Interviewer: What is the target?

Designer: A DUF6985 domain-containing protein from Olsenella, or possibly one domain of it. The site combines strands, loops and a short helical stretch near the C-terminus.

Interviewer: The target sequence is: MSSITREVWGRKLKLEVYPEGGKSQSDAQSLALERLCSAWDAVNKSASKLKEYCAKDGDGGDMENVFRYVTPRYLFLPKTQRKRTVALMCEYRFDPEHGIALVFENETLREIGLQDIIL

And the starting 63-residue minibinder is: MLSREGRRREERKERESRRRRDRLYRLLARKMGVKDVEEIKRRYASFTWFELLMAVLLTPVAN

Computed backbone of the complex, before any changes:
């Protein structure tokens, strides 16, 4: 298991990296991760869309400080990489069972949902 | 005590959670090559939803 350290929404975090299948990263998975890391601003800019997501679920009140409710824990690398895909997988205070996933394709936020949206 | 609307909303959330968990059992059974999903449900009944999700994501497909 590998990890990387990055700043997410104002906090420096160590994020575990999980390639699908549980073994070593393929070249495609490694490229997807490397490209998102080189454009990491995309992850930090996702905070506004994340706040909208949490508000639509009726969770919390004012979500001005998203890191109080959402804690990034790991990066998931799907096996299929038709588009470079990395998911930021998070714990969520108001739904600790299902959490939140932010799915990035080609270094662009494409979807926010429960962690099983990566299936 | 929850209102009538509150009880119905909580019941709906519980049904949705059960559906999501059942999907994970079915996917895990498929990946492991197990035809009887009830066996998987019994074997992994104590797993959290997250543990089940990780099992699905990290298990290679059986031939």
């Amino acid at each position: 298991m590998s990890s990387i350290t990055r700043e997410v929404w104002g906090r420096k975090l160590k994020l575990e990296v999980y390639p699908e299948g549980g073994k070593s990263q393929s070249d495609a998975q490694s490229l997807a991760l490397e490209r998102l890391c080189s454009a990491w601003d995309a992850v930090n800019k996702s905070a506004s869309k994340l706040k909208e997501y949490c508000a639509k679920d009726g969770d919390g009140g004012d979500m001005e400080n998203v890191f109080r409710y959402v804690t990034p824990r790991y990066l998931f690398l799907p096996k299929t990489q038709r588009k470079r895909t990395v998911a930021l997988m998070c714990e969520y205070r108001f739904d600790p069972e299902h959490g939140i996933a932010l799915v990035f394709e080609n270094e662009t936020l494409r979807e926010i949902g429960l962690q099983d949206i990566i299936l | 005590m929850l209102s009538r609307e509150g009880r119905r909303r909580e019941e709906r959330k519980e049904r949705e959670s059960r559906r999501r968990r059942d999907r994970l059992y079915r996917l895990l059974a498929r990946k492991m090559g197990v035809k009887d999903v009830e066996e998987i449900k019994r074997r992994y009944a104590s797993f959290t939803w997250f543990e089940l999700l990780m099992a699905v994501l990290l298990t290679p497909v059986a031939n």

How do they meet?

Designer: The binder's first and third helices face a target surface that includes Tyr18, Tyr74, Phe76, the loop around Glu97 and residues Leu114 to Leu119. All structures here are computed, and every effect on binding is inferred from those models, not measured.

Interviewer: Should I expect the binder change Leu53→Arg to leave binding intact, or alter it?

Designer: Alter it, much for the worse, by prediction. Leu53, on the third helix, rests against target Gln115, Asp116 and Leu119. With arginine, no reliable complex emerges. A long, charged side chain probably fits poorly in that partly nonpolar space.

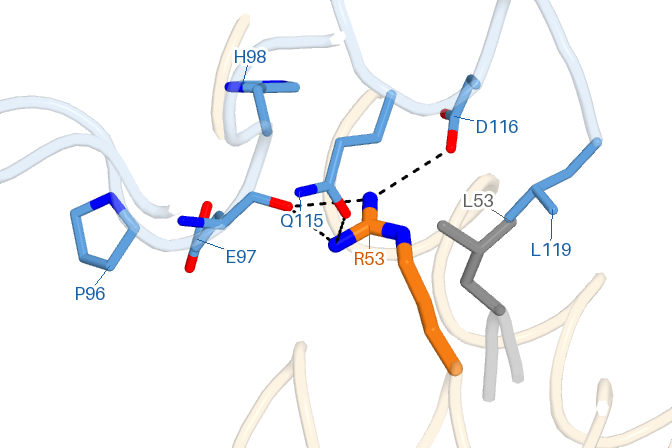
Leu53→Arg near target Gln115, Asp116 and Leu119, with the old side chain gray, the new one orange and target residues blue. Here and below, any dashes link polar atoms that lie close in one sampled model; some don't hold up in repeat predictions, and the text doesn't count them.

Interviewer: Does Arg20→Val/Pro60→Gln make this binder stickier?

Designer: No, it is predicted to be less sticky. Arg20, on the first helix, lies against target Leu114 and forms a salt bridge with Asp116, which valine merely touches. In a binder loop, Gln60 gains a hydrogen bond to target Lys23, while binder Ser17 switches its bond from target Glu97 to His98. I suspect the lost salt bridge, but the changes come together.

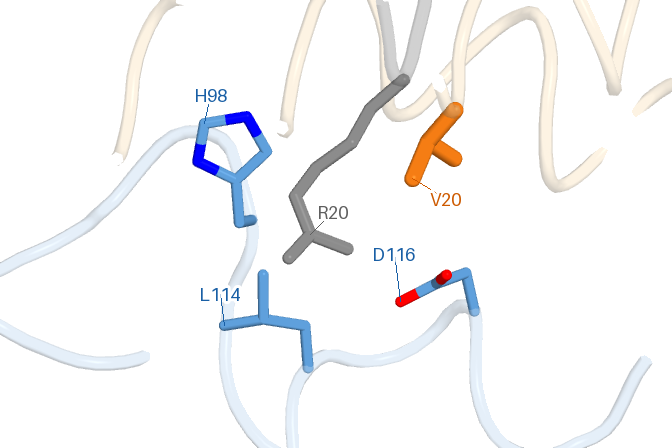
Arg20→Val with target His98, Leu114 and Asp116.

Interviewer: What happens to binding if we go with Arg23→Glu?

Designer: Predicted binding is roughly unchanged. Arg23, on the first helix, touches target Leu119, whereas glutamate finds no lasting partner. That contact seems dispensable, though the running best keeps arginine.

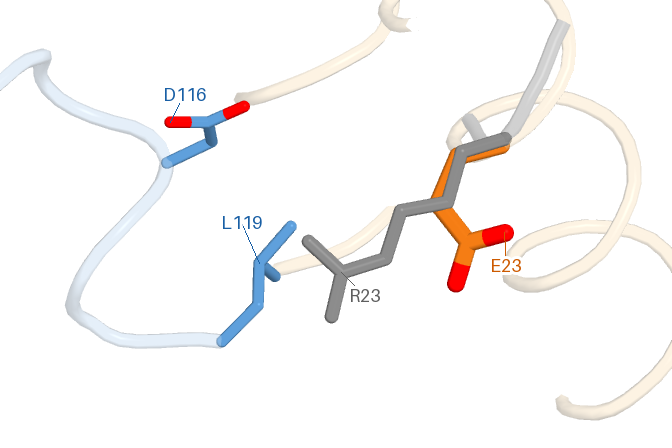
Arg23→Glu with target Asp116 and Leu119.

Interviewer: Does Arg20→Ile bring about stronger binding than that of the running best?

Designer: No, modelled binding weakens sharply, and the binder has no convincing placement. Isoleucine is hydrophobic but cannot pair with target Asp116. This single change suggests that arginine's reach and charge matter here.

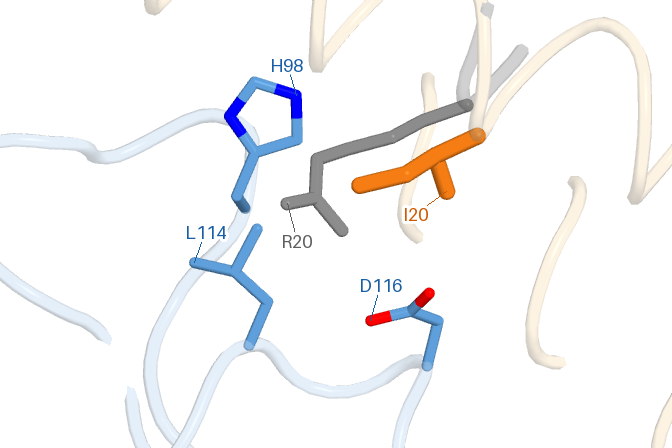
Arg20→Ile with target His98, Leu114 and Asp116.

Interviewer: Should I expect Trp49→Asn/Leu53→Phe to preserve binding, or change it?

Designer: Expect a change for the worse. Trp49, on the third helix, spreads across target Glu97, His98, Gln115 and Asp116, while asparagine offers only a hydrogen bond to Glu97. Phe53 keeps leucine's partners and adds target Met89. New salt bridges from binder Arg20 and Arg23 apparently don't compensate. Losing the broad indole ring is a plausible cause, but it isn't isolated.

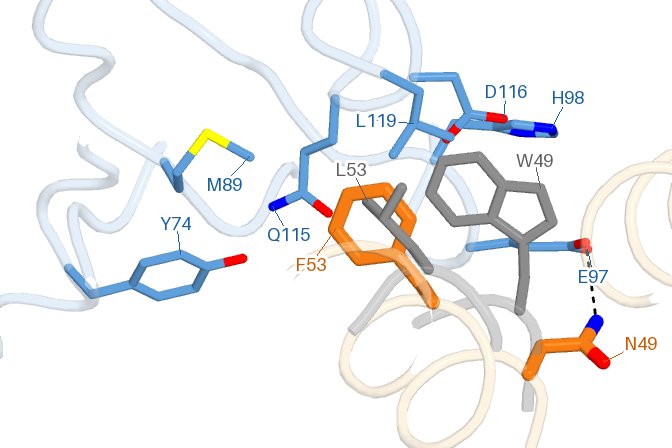
Trp49→Asn/Leu53→Phe with target Met89, Glu97, His98, Gln115 and Asp116.

Interviewer: Is the binder stickier with Leu24→Gln/Leu53→Phe?

Designer: No, far less sticky in the model. Position 24, on the first helix, only grazes the target with either residue. Phe53 again reaches target Met89, and also Ile118, but binder Ser17, Trp49 and Met54 lose contacts with Glu97, Gln115 and Tyr74, respectively. The larger ring may displace its neighbors, or glutamine may unsettle the binder's own packing.

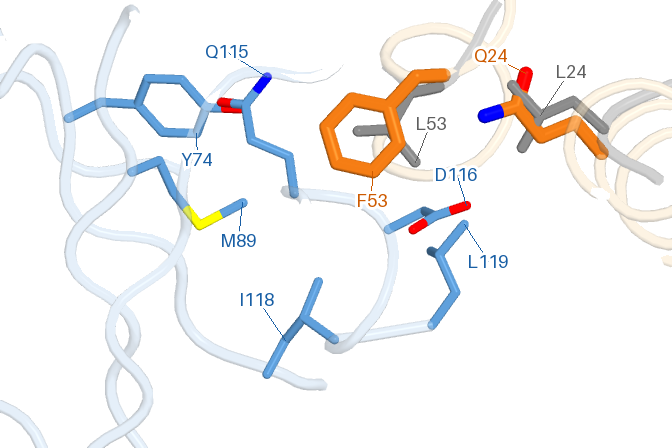
Leu24→Gln/Leu53→Phe with target Met89, Gln115, Asp116, Ile118 and Leu119.

Interviewer: What happens if we go with Trp49→Thr?

Designer: Predicted binding gets much weaker, with no dependable arrangement of the two proteins. Threonine, like asparagine, is probably too small to span the target's Glu97 loop and Gln115 helix as tryptophan does.

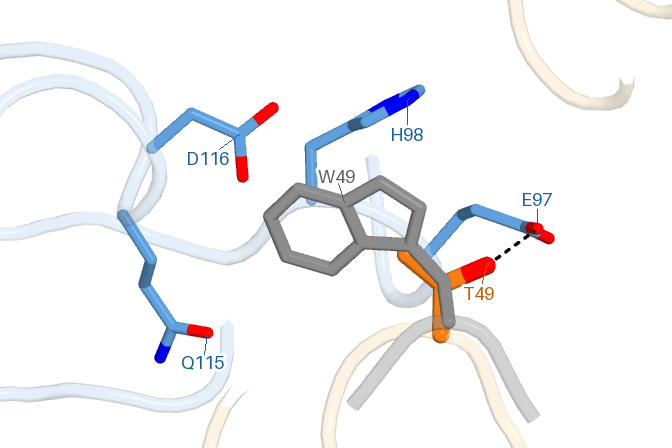
Trp49→Thr with target Glu97, His98, Gln115 and Asp116.

Interviewer: Does Arg18→Ala/Arg30→Lys give stronger binding than the running best?

Designer: Yes, stronger binding is predicted, and this mutant becomes the running best. Neither first-helix position holds a steady target contact before or after, so contacts don't explain the gain. Alanine may stabilize the helix, but neither change can be credited alone.

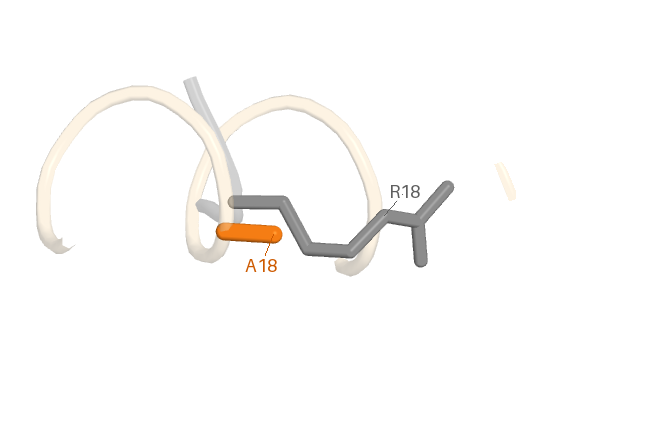
Arg18→Ala, with no target residue close enough to be drawn.

Interviewer: Should I expect Arg20→Pro/Lys31→Ala to leave binding intact, or shift it?

Designer: The prediction shifts heavily for the worse. In the running best, Arg20 contacts target His98 and Leu114 and pairs with Asp116, while Lys31, also on the first helix, pairs with target Glu20. Both replacements lose these contacts, and the binder moves on the target. Proline also tends to disrupt helices, which may compound the loss.

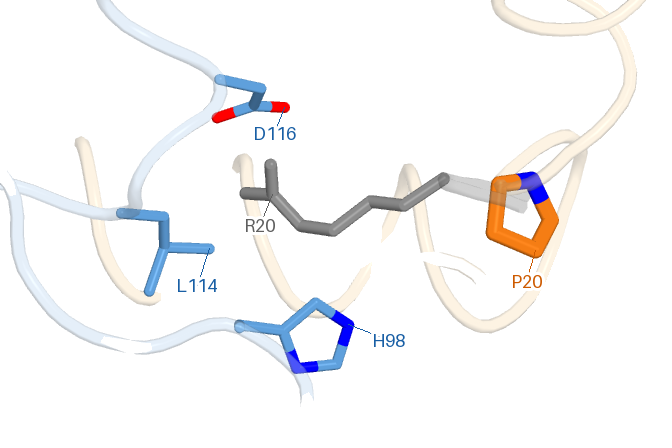
Arg20→Pro with target His98, Leu114 and Asp116.

Interviewer: Does Leu53→Lys/Leu57→Tyr make it stickier?

Designer: No, it is expected to be much less sticky. Leu57, on the third helix, nestles against target Phe76 and Ile118, and its backbone bonds to Gly21. Tyrosine keeps those contacts and adds others, including a bond to the target's Gln115 backbone. Lys53 trades leucine's packing for hydrogen bonds to target Tyr74 and Gln115. Those bonds may not repay the cost of burying polar groups.

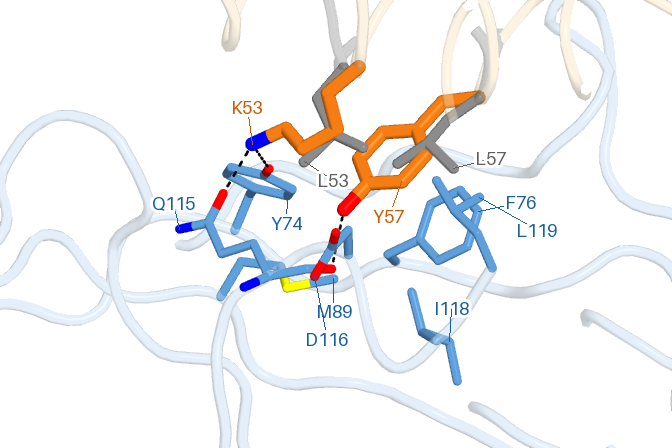
Leu53→Lys/Leu57→Tyr with target Tyr74, Phe76, Gln115, Ile118 and Leu119.

Interviewer: What becomes of binding with Ser17→Ala/Leu57→Arg?

Designer: It gets far weaker in the prediction. Alanine removes the hydrogen bond from first-helix Ser17 to target Glu97. Arg57 bonds to target Tyr74 and the Gln115 backbone but leaves Ile118, and binder Arg20 loses its salt bridge to Asp116. A charge beside target Phe76 and Met89 looks unfavorable, although the serine loss may contribute.

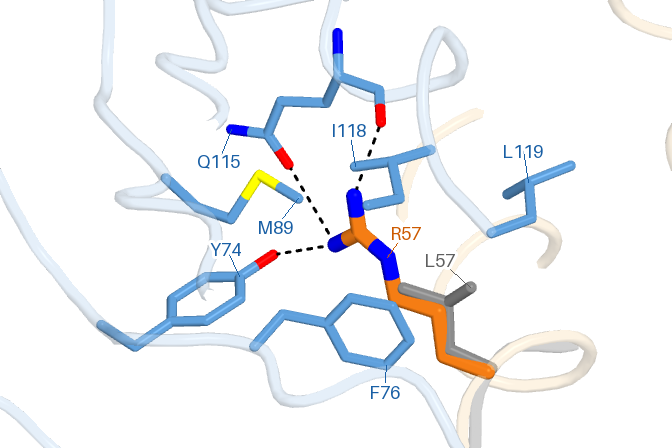
Leu57→Arg with target Tyr74, Phe76, Met89, Gln115 and Ile118.

Interviewer: Does Met54→Leu strengthen binding relative to the running best?

Designer: No, computed binding weakens. Both residues sit on the third helix against target Tyr18 and Tyr74, so the contacts don't account for it. Perhaps flexible, unbranched methionine fits those rings more closely.

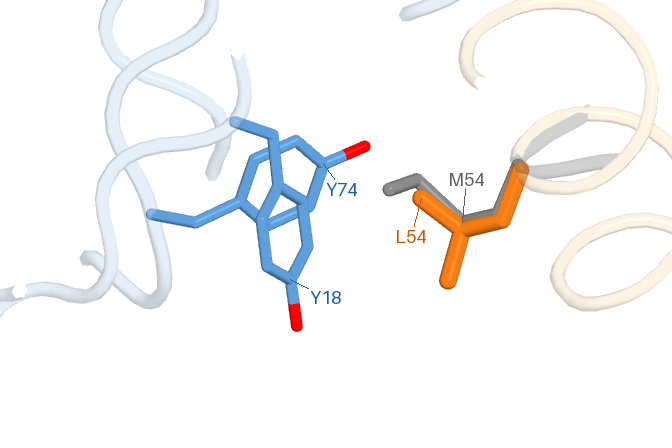
Met54→Leu with target Tyr18 and Tyr74.

Interviewer: Should I expect Phe50→Gln to leave binding as it is, or change it?

Designer: Expect a change for the better, making this the running best. Phe50, on the third helix, leans on target Tyr74. Glutamine instead hydrogen-bonds to the backbone of target Pro96 and Glu97 and lies against Gln115. Its amide seems to satisfy loop backbone groups that a phenyl ring cannot.

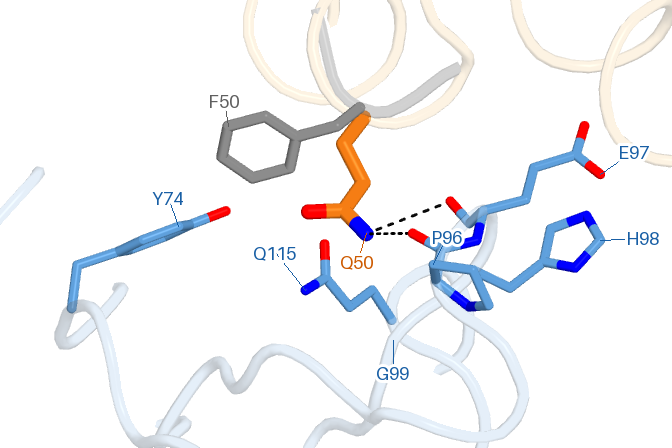
Phe50→Gln with target Tyr74, Pro96, Glu97 and Gln115.

Interviewer: Does Lys31→His make this binder stickier?

Designer: No, about equally sticky by prediction, so lysine stays. The salt bridge to target Glu20 disappears, as does binder Leu58's backbone bond to target Gly22, while binder Pro60 settles against Gly21. That salt bridge seems to contribute little, unlike the one at Arg20.

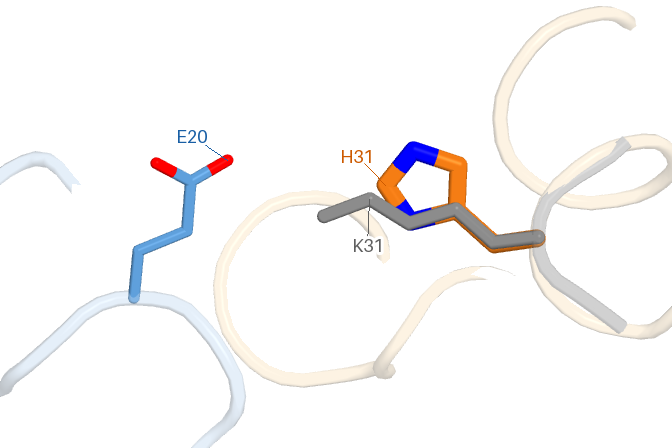
Lys31→His with target Glu20.

Interviewer: What happens to binding with Leu57→Glu/Leu58→Ile?

Designer: Modelled binding falls steeply, and no trustworthy complex results. Leu58, on the third helix, normally contacts target Tyr18 and Gly22, bonding to the latter through its backbone. Isoleucine's branching could disturb that, while Glu57 would put a charge against target Phe76 and Ile118. I can't separate the two effects.

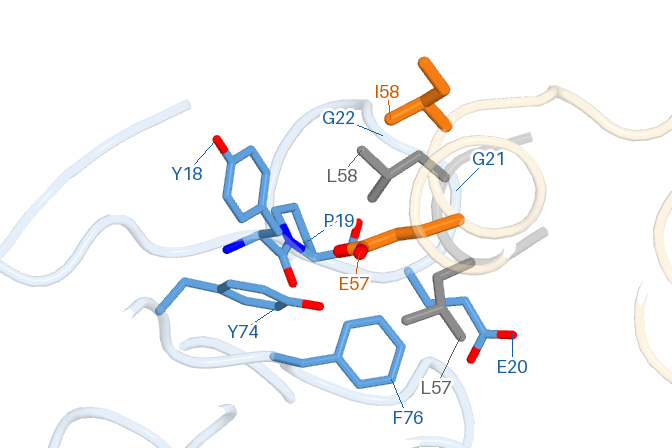
Leu57→Glu/Leu58→Ile laid onto the earlier design's pose, with target Tyr18, Gly21, Gly22 and Phe76.

Interviewer: Does Gln50→Asp bring stronger binding than the running best?

Designer: No, predicted binding weakens. Aspartate loses glutamine's bonds to the target's Pro96 and Glu97 backbone and only brushes Glu97 and Gln115. It is shorter, lacks the amide hydrogen donor and may be repelled by Glu97, so polarity alone seems insufficient.

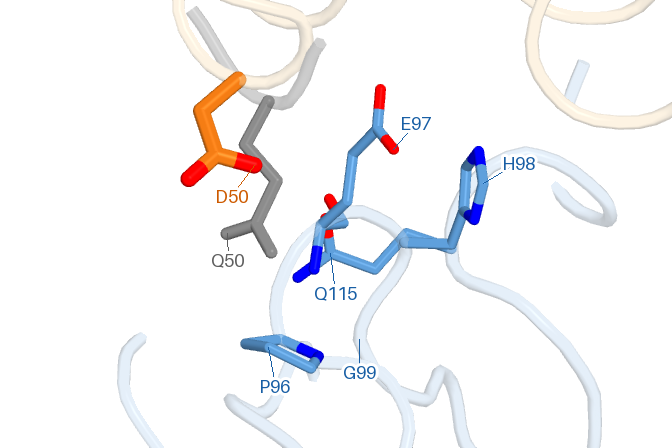
Gln50→Asp with target Pro96, Glu97 and Gln115.

Interviewer: Which design comes out best overall?

Designer: The one carrying Arg18→Ala/Arg30→Lys/Phe50→Gln. It is predicted to bind far better than the start, with a confidently modelled interface.

Its sequence is: MLSREGRRREERKERESARRRDRLYRLLAKKMGVKDVEEIKRRYASFTWQELLMAVLLTPVAN

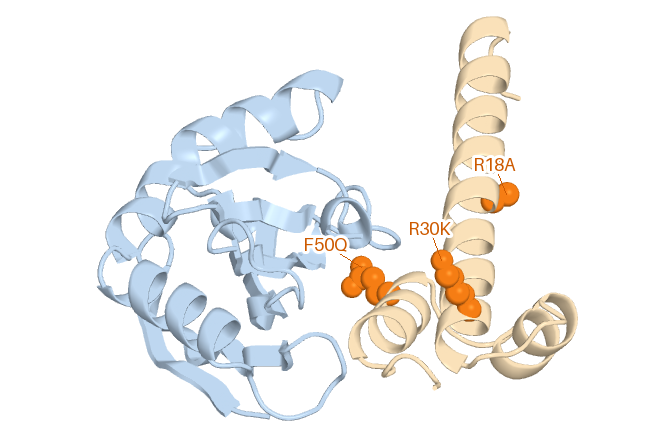
The whole final complex, with the target pale blue, the binder pale orange and side chains that differ from the start as orange spheres.

Interviewer: So what does this target want from a binder?

Designer: On the third helix, the predictions favor a broad aromatic at 49 across target Glu97, His98, Gln115 and Asp116, and glutamine at 50 for the loop backbone. They favor leucine at 53 against target Gln115 and Leu119, and methionine at 54 against Tyr18 and Tyr74. Leucines at 57 and 58 suit the surface around target Phe76, Ile118 and Gly22, though changes there are seen only in combinations.

On the first helix, they favor arginine at 20, paired with target Asp116. Ser17's bond to Glu97 may help, while positions 23 and 31 look tolerant.

They disfavor shrinking Trp49, losing Arg20 or placing aspartate at 50. Every mutant with a charge or an aromatic ring at 53 or 57 is also predicted to bind worse, even when it gains contacts.